The target is a DUF7689 domain-containing protein from Mycobacterium.

Target sequence: MTYVDYPIDRLMSGPYSLGPRPGRYGYRAGTRGRIAEAMLETALPVLKRINYRIVLPKTEQYNCIAWAAGDQTRWWHPFAARAAGRRCAAHGLPDHCFWPLADYAHSMTTYIAAFETVGYRLCAFDPSPEPGIEKIALYQWPDLDGCSHAARQLPSGVWVSKVNDLPGIAHLRPSDLEGKQGYGQVVEYMFRRRPL

Starting nanobody, numbered sequentially along the chain: QVQLVESGGGLVQAGGSLRLSCAASGFTFSKYRMYWYRQAPGKEREWVAAISATGRLTRYADSVKGRFTISRDNAKNTVYLQMNSLKPEDTAVYYCNVKDVRSPDEIYNYWGQGTQVTVSA

Predicted complex (target, then binder):
Amino acid sequence: MTYVDYPIDRLMSGPYSLGPRPGRYGYRAGTRGRIAEAMLETALPVLKRINYRIVLPKTEQYNCIAWAAGDQTRWWHPFAARAAGRRCAAHGLPDHCFWPLADYAHSMTTYIAAFETVGYRLCAFDPSPEPGIEKIALYQWPDLDGCSHAARQLPSGVWVSKVNDLPGIAHLRPSDLEGKQGYGQVVEYMFRRRPL
Amino acid sequence: QVQLVESGGGLVQAGGSLRLSCAASGFTFSKYRMYWYRQAPGKEREWVAAISATGRLTRYADSVKGRFTISRDNAKNTVYLQMNSLKPEDTAVYYCNVKDVRSPDEIYNYWGQGTQVTVSA
Repeated sequence: MTYVDYPIDRLMSGPYSLGPRPGRYGYRAGTRGRIAEAMLETALPVLKRINYRIVLPKTEQYNCIAWAAGDQTRWWHPFAARAAGRRCAAHGLPDHCFWPLADYAHSMTTYIAAFETVGYRLCAFDPSPEPGIEKIALYQWPDLDGCSHAARQLPSGVWVSKVNDLPGIAHLRPSDLEGKQGYGQVVEYMFRRRPL
Repeated sequence: QVQLVESGGGLVQAGGSLRLSCAASGFTFSKYRMYWYRQAPGKEREWVAAISATGRLTRYADSVKGRFTISRDNAKNTVYLQMNSLKPEDTAVYYCNVKDVRSPDEIYNYWGQGTQVTVSA
């Protein structure tokens, strides 16, 4: 049994708002909520300083890259292309790992190309929501090539980030997760038309 | 109206250096990725380098990695290409480019007039 503050479909329309956070401003989380917050804030300390909500359950089925691609059934990682899913376990990855390209370089160029396979294109550096458009934000550590994290914008304009195998969180801005205690820096945005 | 004006080209000996500049106007420069392309005589225009809107991400064609450096100054609406260890093969007209990606399927390219770079043996 996994915990969320509320279902993610609450963020699919209307003015963007996160509502009351459990355990803040007199709002109470149950025991599972407190455990989920502790796990998240240990793994991603920036969360102690931002307004966020838990909106995706803890799962090993997909990571942040898969979430941004719209895939909640596979763990997206370049090593999946090097070998079948069984080789991914040798690198500490789930057996259901996937990569959409033959090129398995861990580089931002390769991650951008991977997102292009599902219809994303590089766009202006502008996180503002646009009707009928789905955006993702790509993060990178300043000194390391490759994508450290990807977040996906919901129709409300709120952003959702999956944190490895931990719960996914809603947050107001991509910049909320920047810094040493977060995921480095947002370096690109990509967009695609939302499916009908 | 989008305008891109390149400068800094010239004649240089092999092993030498040049710095190209591209002054941009008519759009919100700090929101857009910038590109350098080049076209040698009798060849198709080829991509050379790209820099993200914030300058945080740079990318290079394999033929220029380690020799060329793209940079930008968003306060001056200018993108630069520092070209070191120049080779005769780098001889080309160099173009500044911006892409206005209005939708995933609707991309408009804007080009400068180009600046000639000639590398003699």

Every structure and outcome here is a computed prediction; none comes from measurement.

With the starting nanobody as parent, evaluate A53L/R59D: is the predicted binding better, worse or equivalent?

Result: Far worse. In the parent, CDR2's Ala53 rests against target Phe125, while Arg59 only grazes target Thr109, Ile112, Leu122 and Glu188. The mutant finds no reliable binding position. Leucine may crowd Phe125, or aspartate may repel Glu188; the pair cannot separate these explanations.

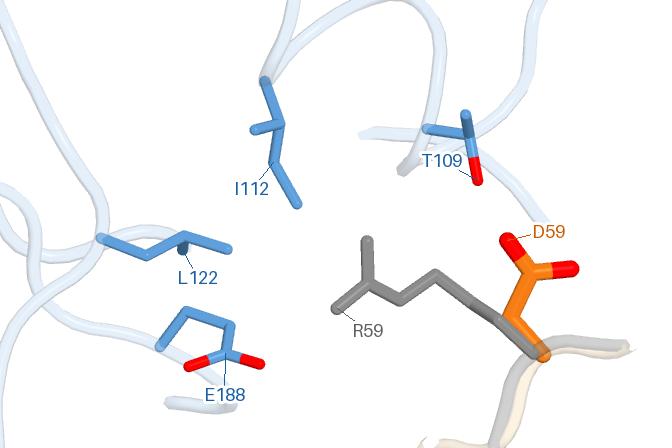
R59D laid onto the parent's pose near target Thr109, Ile112, Leu122 and Glu188, with the old side chain gray, the new one orange and target residues blue. In every panel, a dashed line is a polar contact in that particular model; the text counts only contacts that most of the models share.

Is a gain, a loss or no change expected from S52I/R56L?

Result: Essentially no change, so the parent stays. Binder Ile52 packs against target Val187, which serine only brushed. Leu56 keeps arginine's contact with target Gln185 but forfeits the salt bridge to Glu178 and the hydrogen bond to Val186's backbone. Binder Leu57 trades target Glu188 for Gln140. New packing may offset the lost polar bonds.

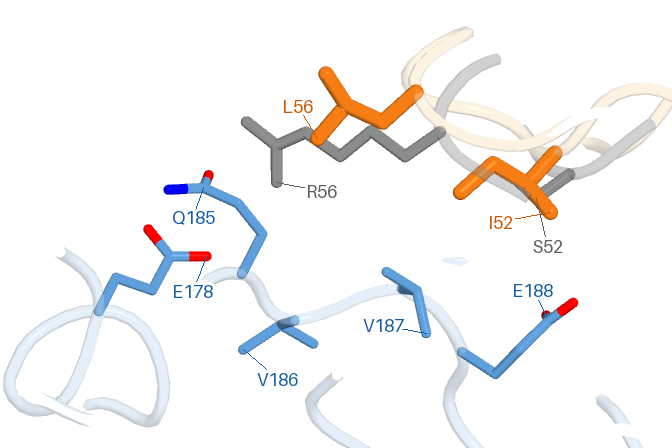
S52I/R56L with target Glu178 and Gln185 through Glu188.

How does modelled binding shift, if at all, with L57I?

Result: Sharply downward. Leu57 in CDR2 nestles against target Met108, Val187 and Glu188, but with isoleucine no dependable complex emerges. Both are equally large and hydrophobic, so shape probably matters: isoleucine branches closer to the backbone.

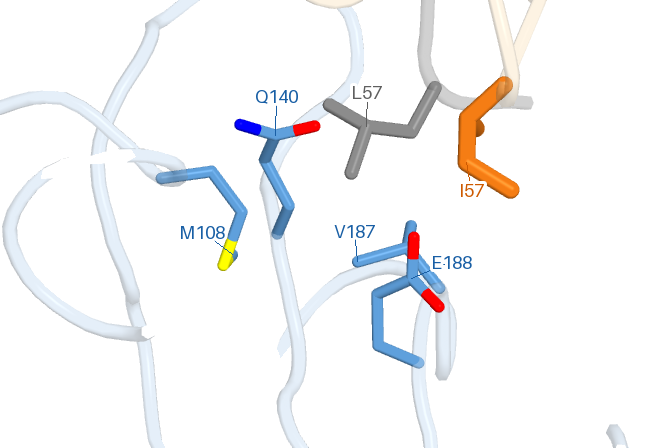
L57I with target Met108, Gln140, Val187 and Glu188.

Evaluate S52P: a better, worse or equivalent binder in the prediction?

Result: A far worse binder. The parent's Ser52 scarcely reaches target Val187 and Glu188, yet the mutant's placement becomes uncertain. Since isoleucine was accommodated here alongside R56L, the likelier problem is proline, which restricts the backbone and may distort CDR2.

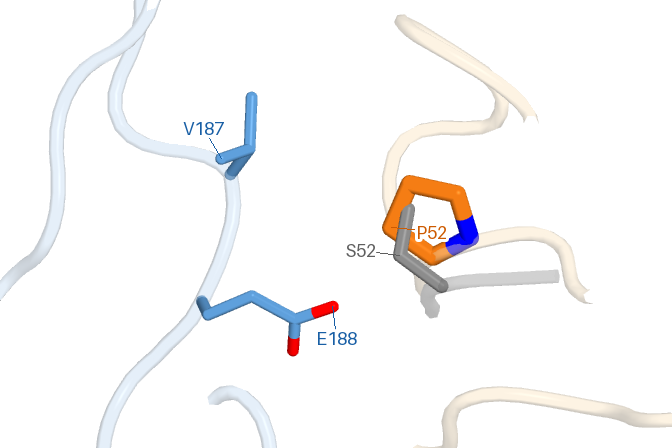
S52P with target Val187 and Glu188.

Predicted gain, loss or no change from R33K/P104G?

Result: A large loss, with no trustworthy docking. Arg33 in CDR1 lies against target Leu122, hydrogen-bonds to Cys123's backbone and forms a salt bridge with Glu188. Pro104 in CDR3 fits against target Ile133, Phe191, Arg192 and Arg193. Lysine keeps the charge but offers fewer hydrogen bonds, while glycine removes the ring. Either could be responsible.

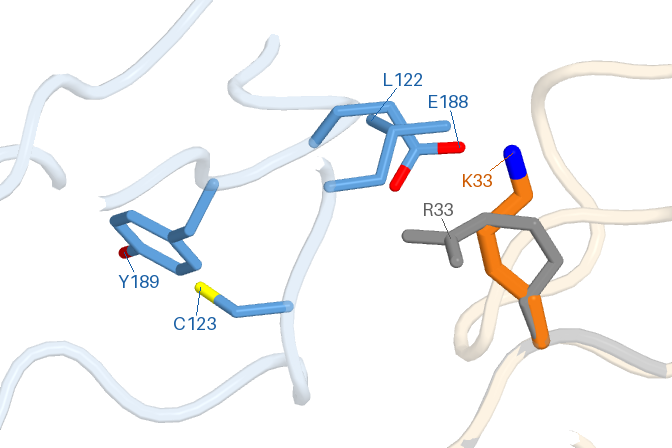
R33K laid onto the parent's pose near target Leu122, Cys123 and Glu188.

Which way, if either, does P104Q move computed binding?

Result: Steeply downward. Replacing binder Pro104 alone is enough to leave the nanobody without a convincing position. Flexible, polar glutamine seems a poor substitute for a compact ring against target Ile133 and Phe191.

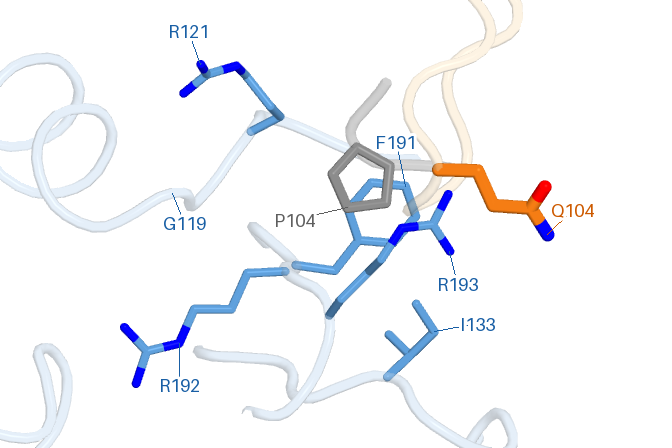
P104Q laid onto the parent's pose near target Ile133, Phe191, Arg192 and Arg193.

Evaluate P104A: should we expect a better, worse or equivalent binder?

Result: A far worse one, again with no reliable pose. Alanine is small and nonpolar, so bulk and polarity cannot be the whole explanation at binder position 104. Proline probably supplies both a close fit and a stiff CDR3 backbone.

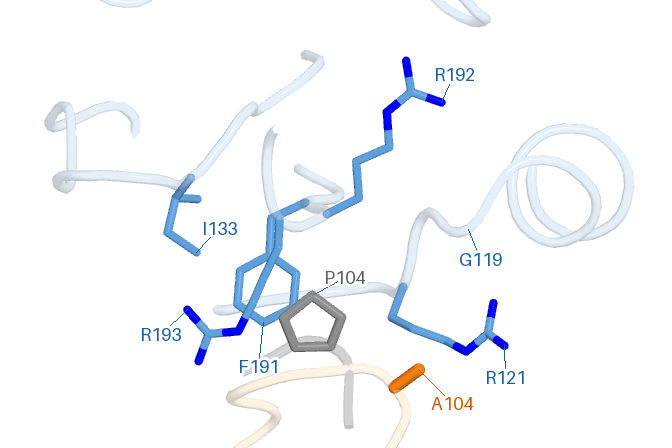
P104A with target Ile133, Phe191, Arg192 and Arg193.

Does the model give a gain, a loss or no change for K31S?

Result: A large loss. Lys31 in CDR1 makes a backbone-to-backbone hydrogen bond with target Phe125 and a salt bridge with Asp126. The mutant has no well-defined placement. Serine could in principle keep the backbone bond, which points to the missing charge pair as the cause.

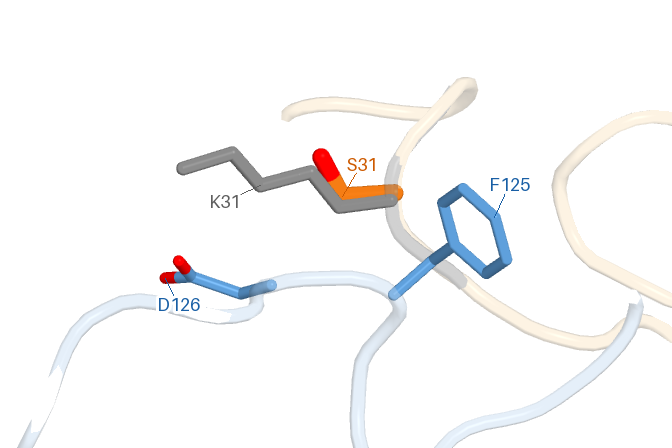
K31S laid onto the parent's pose near target Phe125 and Asp126.

How does predicted binding respond to T54K?

Result: It shifts upward, and this mutant becomes the parent. Lys54 in CDR2 packs against target Phe125 as threonine did, and binder Arg56 adds contact with target Val187. Lysine's long hydrocarbon stem may suit the aromatic ring and let the loop settle; no new salt bridge appears.

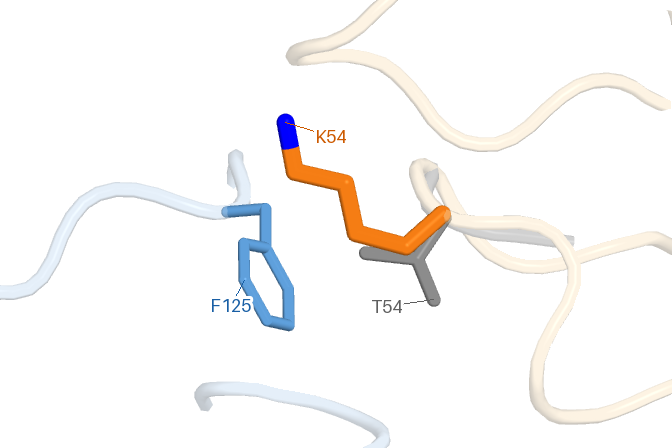
T54K with target Phe125.

Evaluate V101T against this parent: is modelled binding better, worse or equivalent?

Result: Better, and the replacement is carried forward. Threonine has nearly valine's shape and preserves this CDR3 position's contact with target Phe191 while adding a hydroxyl. Binder Pro104 gains packing against target Ile133 and loses it against Arg193. These small rearrangements do not clearly explain the improvement.

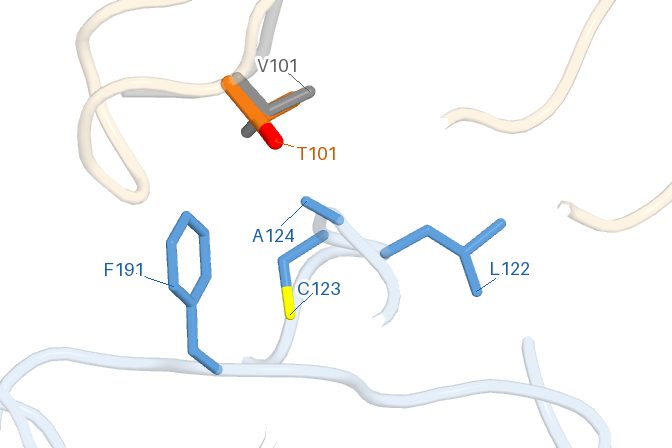
V101T with target Leu122, Cys123, Ala124 and Phe191.

Gain, loss or no change in computed binding from Y32R?

Result: No appreciable change, and the parent is retained. Tyr32 in CDR1 leans on target Ala124, whereas arginine hardly reaches it. That packing apparently contributes little.

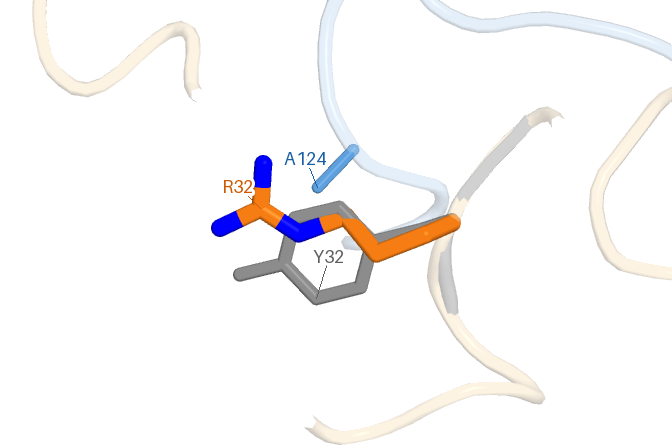
Y32R with target Ala124.

How is binding expected to shift, if at all, with K99Q/D105E?

Result: Upward, making this mutant the parent. Neither lysine nor glutamine at CDR3 position 99 holds a lasting target contact. Glu105 keeps aspartate's salt bridge to target Arg193 and also packs against it, plausibly through its extra methylene. Binder Thr101 now hydrogen-bonds to target Leu122's backbone. Neither replacement is tested alone, so the credit belongs to the pair.

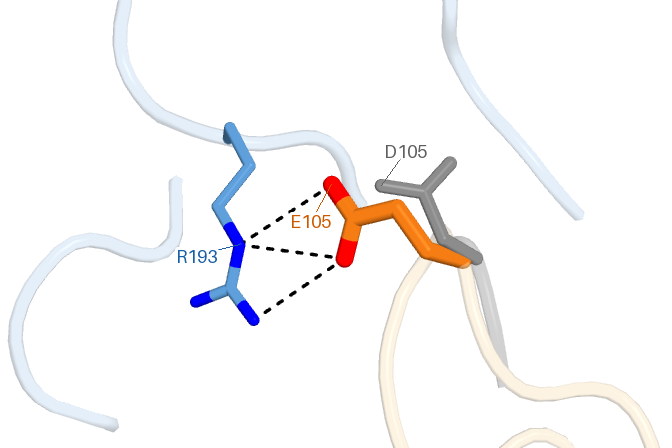
D105E with target Arg193.

Evaluate R59G/S103M: does it model as a better, worse or equivalent binder?

Result: A far worse binder, with no credible docking. In this parent, Arg59 packs against target Thr109, and Ser103 only skims target Phe191 and Arg193. Glycine removes the Thr109 packing and may loosen the backbone, while methionine may crowd CDR3. Their separate effects are unknown.

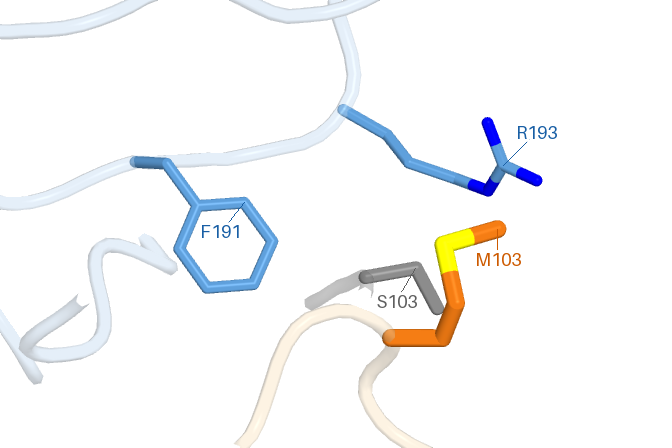
S103M with target Phe191 and Arg193.

Is P104T predicted to bring a gain, a loss or no change?

Result: A large loss. Where binder Pro104 meets target Ile133 and Phe191 through Arg193, threonine maintains no contact, and neighboring Glu105 stops packing against Arg193. As with glutamine and alanine, the proline ring seems necessary to seat this loop.

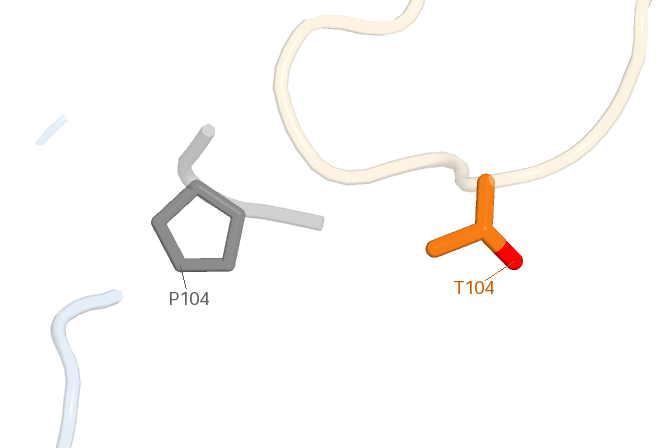
P104T with the parent laid onto the mutant's pose, where no target residue is close enough to be drawn.

Where does R56Y/R59M take predicted binding: up, down or nowhere?

Result: Far down, and the complex becomes uncertain. Binder Arg56 bonds to target Glu178 and Val186's backbone and lies along Gln185 and Val187; binder Arg59 rests on target Thr109. Both positive charges disappear. Because leucine at 56 was tolerated alongside S52I, losing that salt bridge need not be decisive; tyrosine's rigid bulk or the replacement at 59 may matter more.

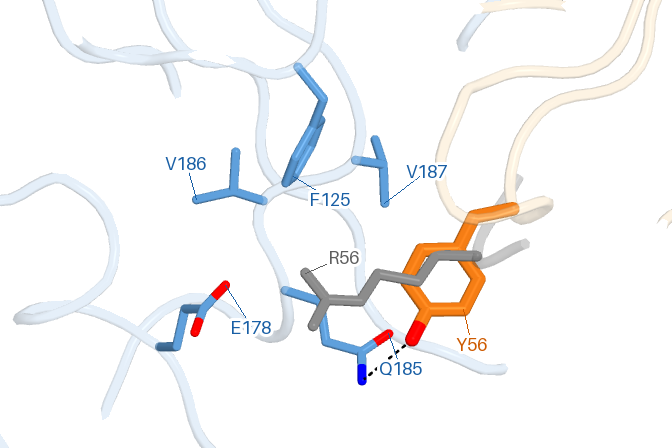
R56Y with target Phe125, Glu178, Gln185, Val186 and Val187.

The best design carries T54K/K99Q/V101T/D105E. It is predicted to bind far better than the starting nanobody, with moderate confidence in its modelled interface.

Final sequence: QVQLVESGGGLVQAGGSLRLSCAASGFTFSKYRMYWYRQAPGKEREWVAAISAKGRLTRYADSVKGRFTISRDNAKNTVYLQMNSLKPEDTAVYYCNVQDTRSPEEIYNYWGQGTQVTVSA

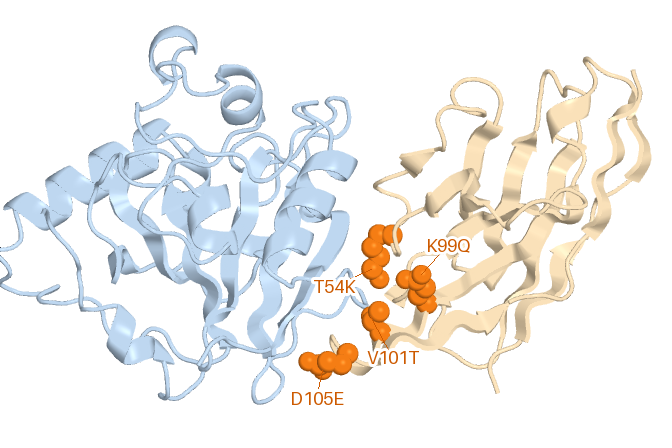
The final complex, with the target pale blue, the binder pale orange and side chains that differ from the start as orange spheres.

The predictions favor a binder with proline at 104 against target Ile133 and Phe191 through Arg193, leucine at 57 against target Met108, Val187 and Glu188, and lysine at 31 paired with target Asp126. They also favor lysine at 54 on target Phe125, threonine at 101 beside target Phe191 and Leu122, and, together with Gln99, glutamate at 105 facing target Arg193. Binder Arg33 and Arg56 complement target Glu188 and Glu178, and Arg59 rests on Thr109. These arginines are sensible to keep, although none is tested alone, and position 56 accepts leucine alongside Ile52. Position 32 tolerates either tyrosine or arginine.

The models argue against replacing Pro104, putting isoleucine at 57, shortening Lys31 to serine or introducing proline at 52. Larger side chains at 53 and 103 are suspect, though each appears only with a replacement of Arg59.